# Shaping a minibinder against an alpha/beta hydrolase

The binder covers largely hydrophobic strands and their flanking helices on an alpha/beta hydrolase family protein from Actinomycetes.

Target: MARPPAGLAGLVITIDTLSRYDQPASRGAQLLAALDHLTTASSVRTRIDRNRLAVMGHSMGGGGSLSAANTRPTLQAAIPLTGWHTVKNWSSVRVPTLVVGAENDSVAPVSSHSEPFYTSLPATLDKAYLELNAASHSAPTSANVTVAKYSISWLKRFVDDDTRYEQFLCPAPRGTAIQEHRDTCPHS

Starting binder, 68 residues: MEWAFARLKPGERVDDDDLEDDEEEELDDGSRARLRLMLSELERLFAAAASSSSDDDFSELVSSSLSS

Backbone model:
């Protein structure tokens, strides 16, 4: 019997921009520069699987994760968390994407951001939309069991190819914390 | 807030002592960013939320991730 894939053991790069006003596209470029540094210049560069990279972010960083995924289709996953972006059409993205929105987000209303982000992603893409019930813009920035469960499951599924996590993604999850869920199950 | 993930190659290990200090990068548009590399499981990224997950298949699977 083949061994199941190991869980996601790896490196996390956090990015602390020197300008807090960086727009989503610049934040996307920063994400890609961080991955390039990690894989080509860091002291651990030879230990990294260059084919197993992913990006995520909150708010303008979530928009940045979409920009990064659009620029670099070899990324394995992207997770915009209550994302904000002036660009609404992501039909050229080829990266498996989990879009997380918050029902009561007044900073990045789901109707203007997370919903059009999701609907504009290709219909053939492995994608999902998770709308948190009654949640505000900052919900992903604090402890949130639902965000953690589905983000971890997405990364395990698509970065690690750990199909044991498929059971949490397909069929569509339900629960009192989930206002709405959309997906393209089954996943490739 | 932004972060990126990278899987280690099979059989590779990295200790916290192997990681570099914070690094600054200048991007093509002249802006600068500080990068902080950390070895982490996803649970540490979402730590309080993941650790408070109750009795379900998800908690068991995450807990058993080292067993294979």

All structures and outcomes here are computed, not measured, and real binding may differ. Each design modifies the parent, the best binder so far. Changed residues are the binder's; the partners they touch are the target's.

## Design 1: E25->V + R32->G + E41->L

E25 hydrogen-bonds to target H37, R32 grazes T17 and L18, and E41 has no lasting partner. How do these changes alter recognition?

Prediction: Recognition improves, and this becomes the parent. The pose shifts, V25 rests against H37, G32 makes no stable contact, and L41 brushes G10 and L11. Shedding charge near hydrophobic strands may help, though no change is isolated.

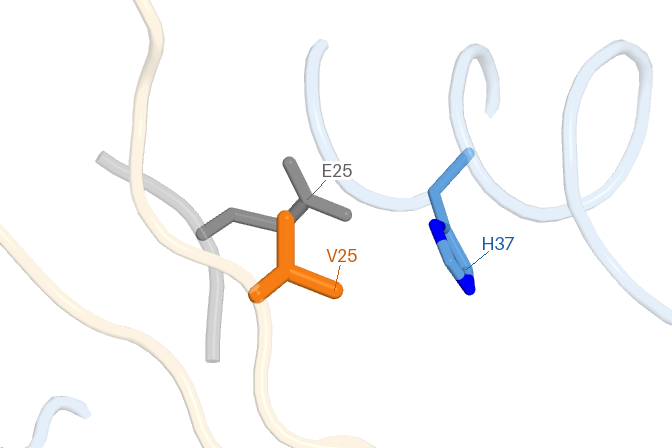
E25->V beside target H37, with the old side chain gray, the new orange and the target blue. The close-ups each come from a single predicted structure, whose polar contacts are dashed; the text counts only contacts that most of the models share.

## Design 2: E2->M + A4->V

In the binder's first strand, E2 forms a salt bridge with R27, while A4 touches target I13 and L35. What happens to the interaction?

Prediction: It loosens. M2 keeps its neighbours but loses the bridge, and V4 adds L31. Branched valine may crowd a site sized for alanine.

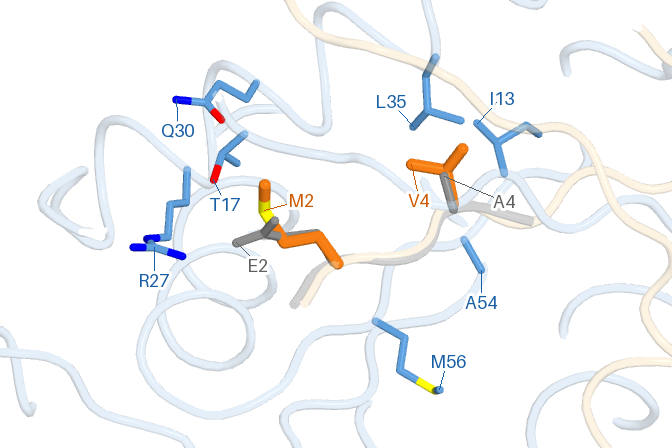
E2->M + A4->V near target I13, R27 and L35.

## Design 3: A4->V + L39->P + F46->L

A4 and third-strand L39 both touch I13; helical F46 meets I152 and K156. Does this variant improve on the parent?

Prediction: No, it is a step backward. P39 loses I13, while L46 retains I152. Proline, lacking a backbone NH, may disturb the strand, and V4 is again suspect.

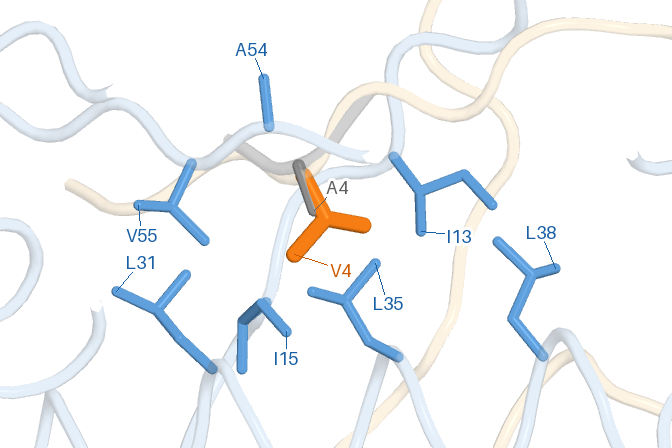
A4->V among target I13, L31 and L35.

## Design 4: F5->I + L35->I + L42->Y

F5 lies against V12, A54, M56 and L155. Binder L35 touches I15, T17 and Q30, and L42 covers G10 through V12. How does affinity change?

Prediction: It probably falls. I5 loses V12 and I35 loses T17, perhaps outweighing a new hydrogen bond from Y42 to D160.

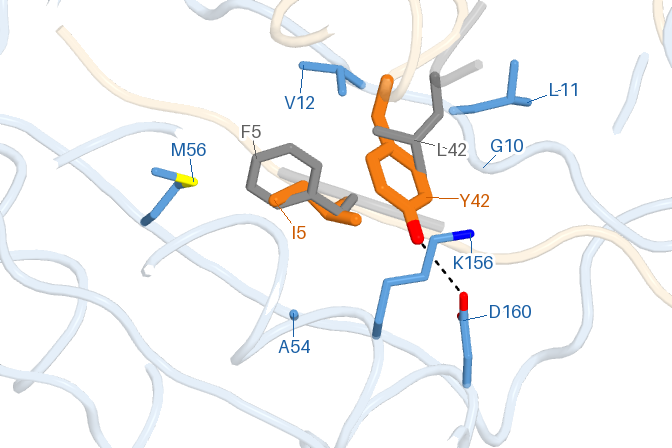
F5->I + L42->Y near target V12, M56 and D160.

## Design 5: L35->I + L42->Y

Now F5 stays, and only the leucines beside target T17 and V12 change. How would you characterise the outcome?

Prediction: Binding is impaired. Y42 again reaches D160, but I35 loses T17 and binder L37 leaves I15. Branching near the backbone may unsettle the third strand's packing.

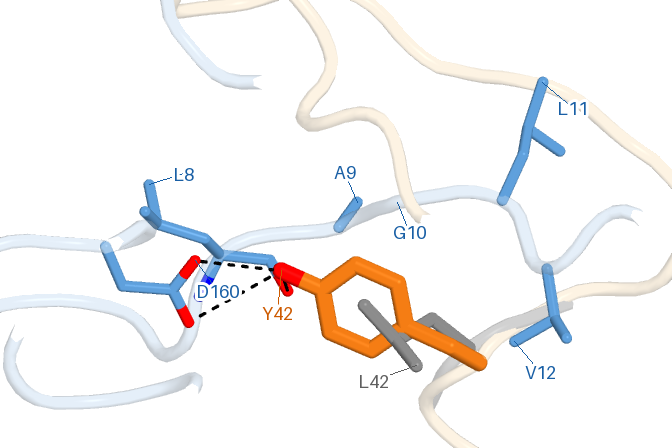
L42->Y beside target G10, V12 and D160.

## Design 6: E2->A + A6->V

E2 touches I15, R27, L31 and G61; farther along the strand, A6 touches I48. Could this pair strengthen binding?

Prediction: No, it likely weakens it. V6 gains hydrophobic neighbours, but the A2 side chain reaches only L31. That loss plausibly dominates.

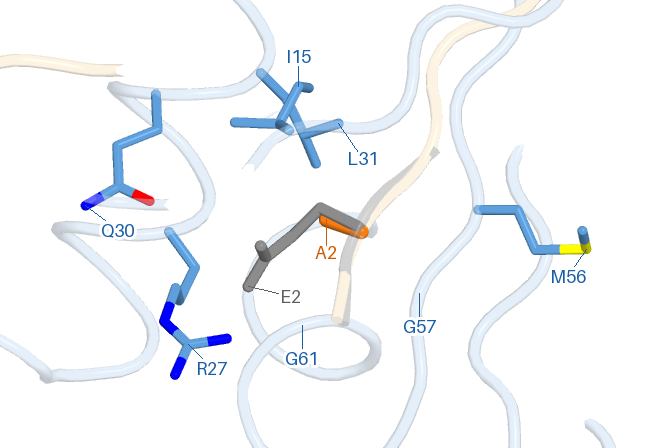
E2->A near target I15, R27 and L31.

## Design 7: S31->W + R36->P

Loop residue S31 has no regular partner, while R36 holds target D16 by backbone hydrogen bonding and a salt bridge. How does recognition respond?

Prediction: It worsens sharply, and the binder cannot be placed reliably. Proline lacks both arginine's charge and its backbone NH, so broken strand pairing is a plausible cause.

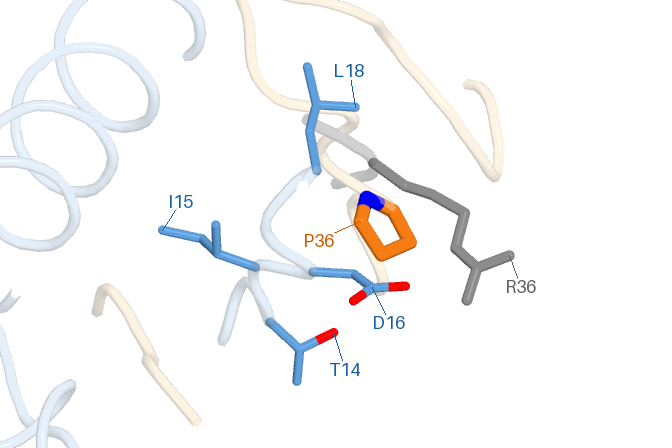
R36->P beside target D16 and L18.

## Design 8: L41->W + D57->F + L61->V

L41 skims G10 and L11. In the second helix, D57 touches F168, and L61 meets R164, Y165 and F168. What do these changes do to the interaction?

Prediction: They loosen it. W41 meets L11 and F57 adds K149, I152 and Y165, but V61 gives up R164 and F168. The extra aromatic bulk may not compensate for leucine's lost reach.

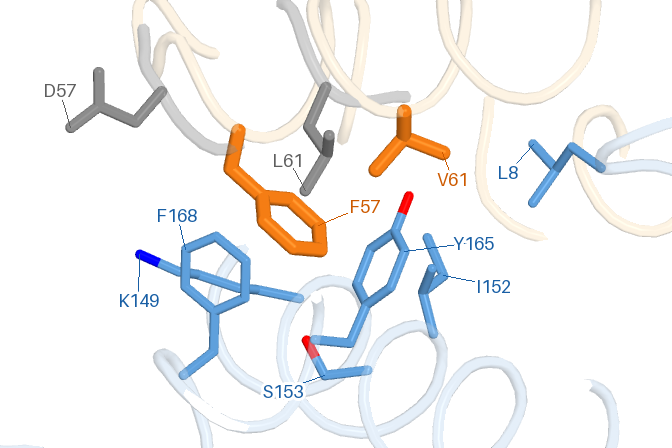
L61->V + D57->F near target I152, Y165 and F168, with the old binder laid onto the new pose.

## Design 9: E2->D + S52->R + V62->M

E2 pairs with R27; in the helices, S52 grazes V145 and V62 touches Y165. Is this a better binder than the parent?

Prediction: No, it is poorer. D2 keeps the salt bridge but loses packing against I15 and R27, R52 remains peripheral, and M62 trades Y165 for I152. Length may matter more than charge at position 2.

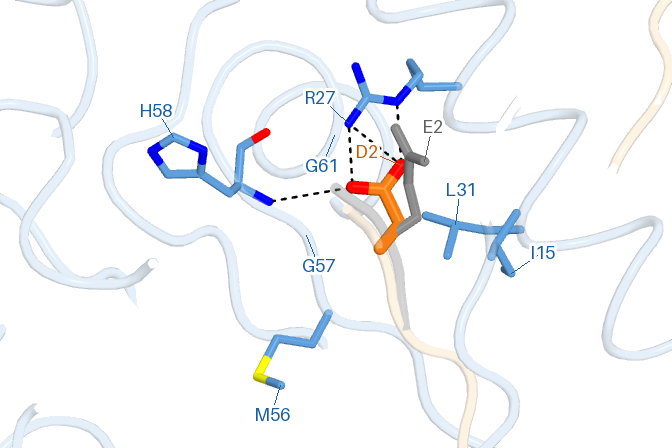
E2->D near target I15, R27 and H58.

## Design 10: L27->E + L37->K + F58->V

L27 brushes A33, L37 nestles among I13, I15, A34 and H37, and F58 sits among K149, I152, Y165 and F168. Which way does affinity move?

Prediction: It probably drops steeply. No dependable pose emerges, so contacts cannot explain it. Burying lysine and shrinking an aromatic anchor could both be costly.

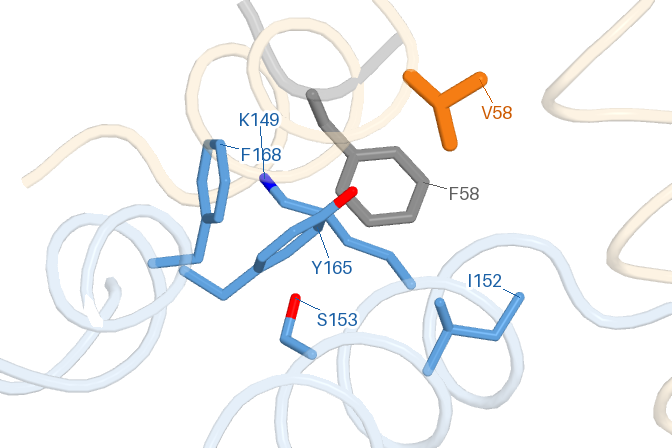
F58->V near target I152, Y165 and F168, with the variant laid onto the parent's pose.

## Design 11: A6->V + F46->L

A6 pairs with the backbone of L11 and touches I48; F46 lies against I152 and K156. What binding outcome do you expect?

Prediction: Binding improves, and both changes carry forward. V6 adds packing against L11, I13 and L53, while L46 keeps the same partners. Filling the hydrophobic hollow at position 6 seems the likelier benefit, though neither change is tested alone.

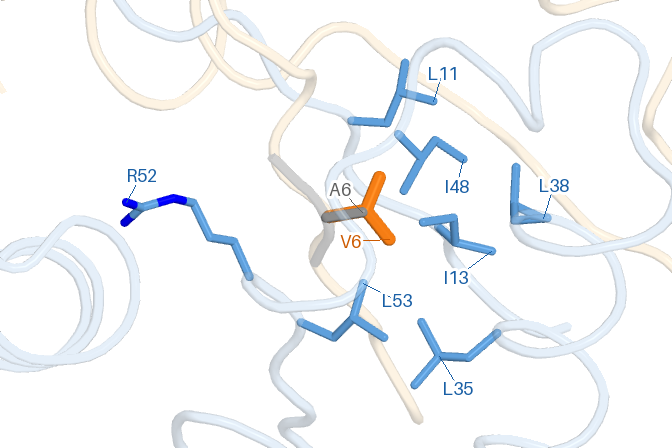
A6->V among target L11, I13, I48 and L53.

## Design 12: F5->A + L35->I

F5 spans V12, A54, M56 and L155, and binder L35 now touches I15, L18 and Q30. Could these changes boost binding?

Prediction: No, they likely reduce it greatly. A5 keeps its backbone pairing, but its side chain reaches only L155, and I35 loses I15. Removing the ring probably leaves a cavity.

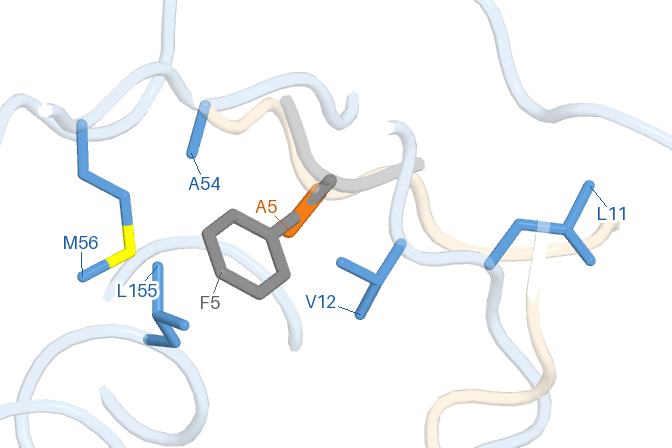
F5->A near target V12, M56 and L155.

## Design 13: W3->T + D55->W

First-strand W3 covers T14, M56, G57 and H58, while loop residue D55 forms a salt bridge with K149. How is recognition altered?

Prediction: It becomes far worse. T3 retains only backbone pairing, and W55 gains Y150 and F168 but forfeits the bridge. Either loss could contribute.

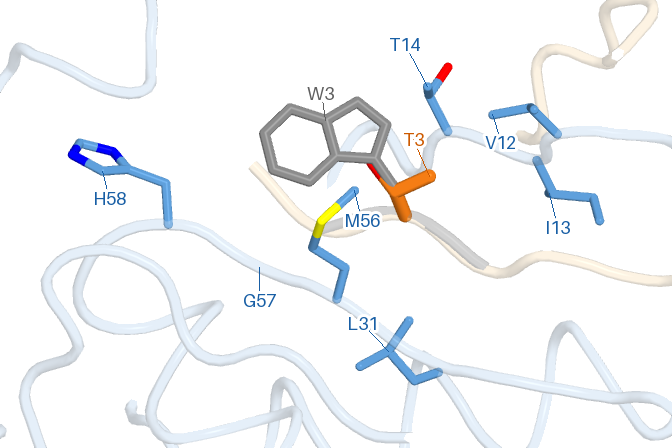
W3->T near target T14, M56 and H58.

## Design 14: E2->M + V25->I + L42->Y

E2 bridges to R27, second-strand V25 touches H37, and L42 covers G10 through V12. What becomes of the interaction?

Prediction: It tightens, giving a new parent. All three keep their packing partners despite the lost salt bridge; binder E23 gains H37, and L27 settles against Q30 and A33. Better packing along that target helix may explain it. M2 and Y42 earlier appeared in poorer designs, so their effects may depend on accompanying changes.

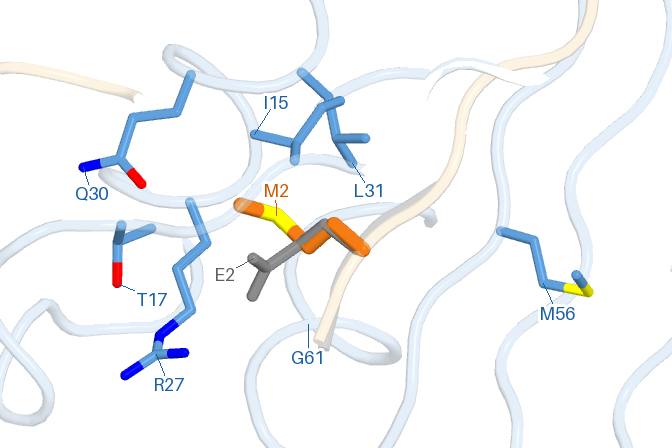
E2->M among target I15, R27, L31 and G61.

## Design 15: A4->V + I25->E + L35->V

A4 faces target I13 and L35, I25 rests on H37, and binder L35 meets I15, T17 and Q30. Does this outdo the parent?

Prediction: No, it is a large step backward. V4 adds I15 and V35 keeps its partners, but E25 scarcely reaches H37 and binder E23 lets go of it. Uncovering H37 and crowding position 4 may both hurt.

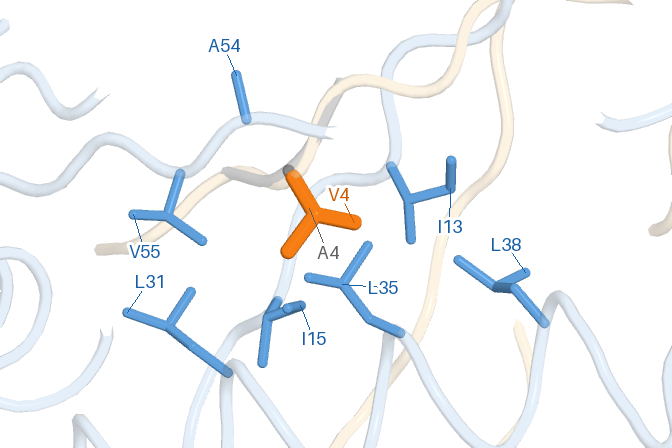
A4->V among target I13, I15 and L35.

## Design 16: L27->F + S65->V

L27 touches Q30 and A33, while second-helix S65 hydrogen-bonds to R164 and Y165. What happens to affinity?

Prediction: It probably declines. F27 adds A29, but V65 touches G7 in place of its old partners. Losing the serine hydroxyl may be the cost.

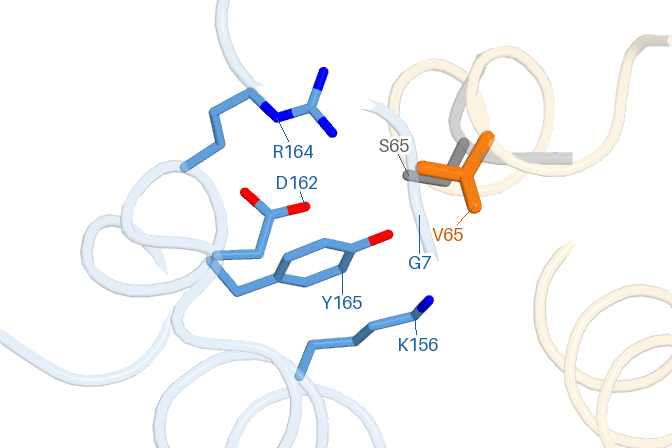
S65->V near target G7, R164 and Y165.

## What this target wants

Design 14 is the best overall, predicted to bind far better than the start, with a confidently modelled interface. It carries E2->M + A6->V + E25->I + R32->G + E41->L + L42->Y + F46->L.

Final binder: MMWAFVRLKPGERVDDDDLEDDEEIELDDGSGARLRLMLSLYERLLAAAASSSSDDDFSELVSSSLSS

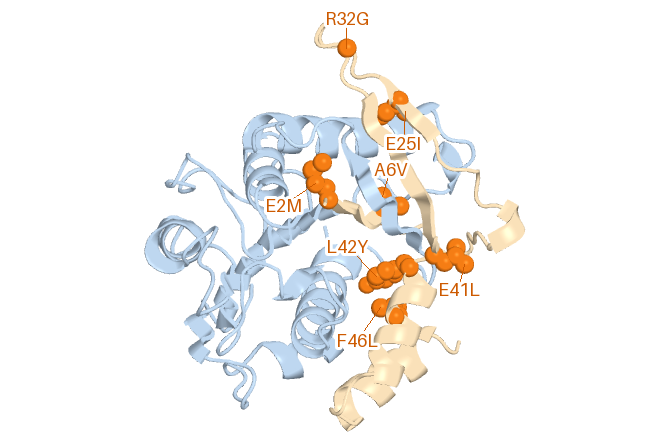
The final complex, target pale blue and binder pale orange, with side chains that differ from the start as orange spheres.

The predictions favor first and third binder strands that pair with the target's backbone and carry closely fitted side chains: a long residue at 2, aromatics at 3 and 5, alanine at 4, valine at 6, leucines at 35, 37 and 39, and arginine at 36. Around them, they favor a hydrophobic residue at 25 against target H37, with binder F58, L61 and the S65 hydroxyl near target Y165.

They disfavor proline in strands, smaller aromatic replacements, charge at 25 or 37, and branching near the backbone at 4 or 35. Because the changes come in groups, each preference remains an inference.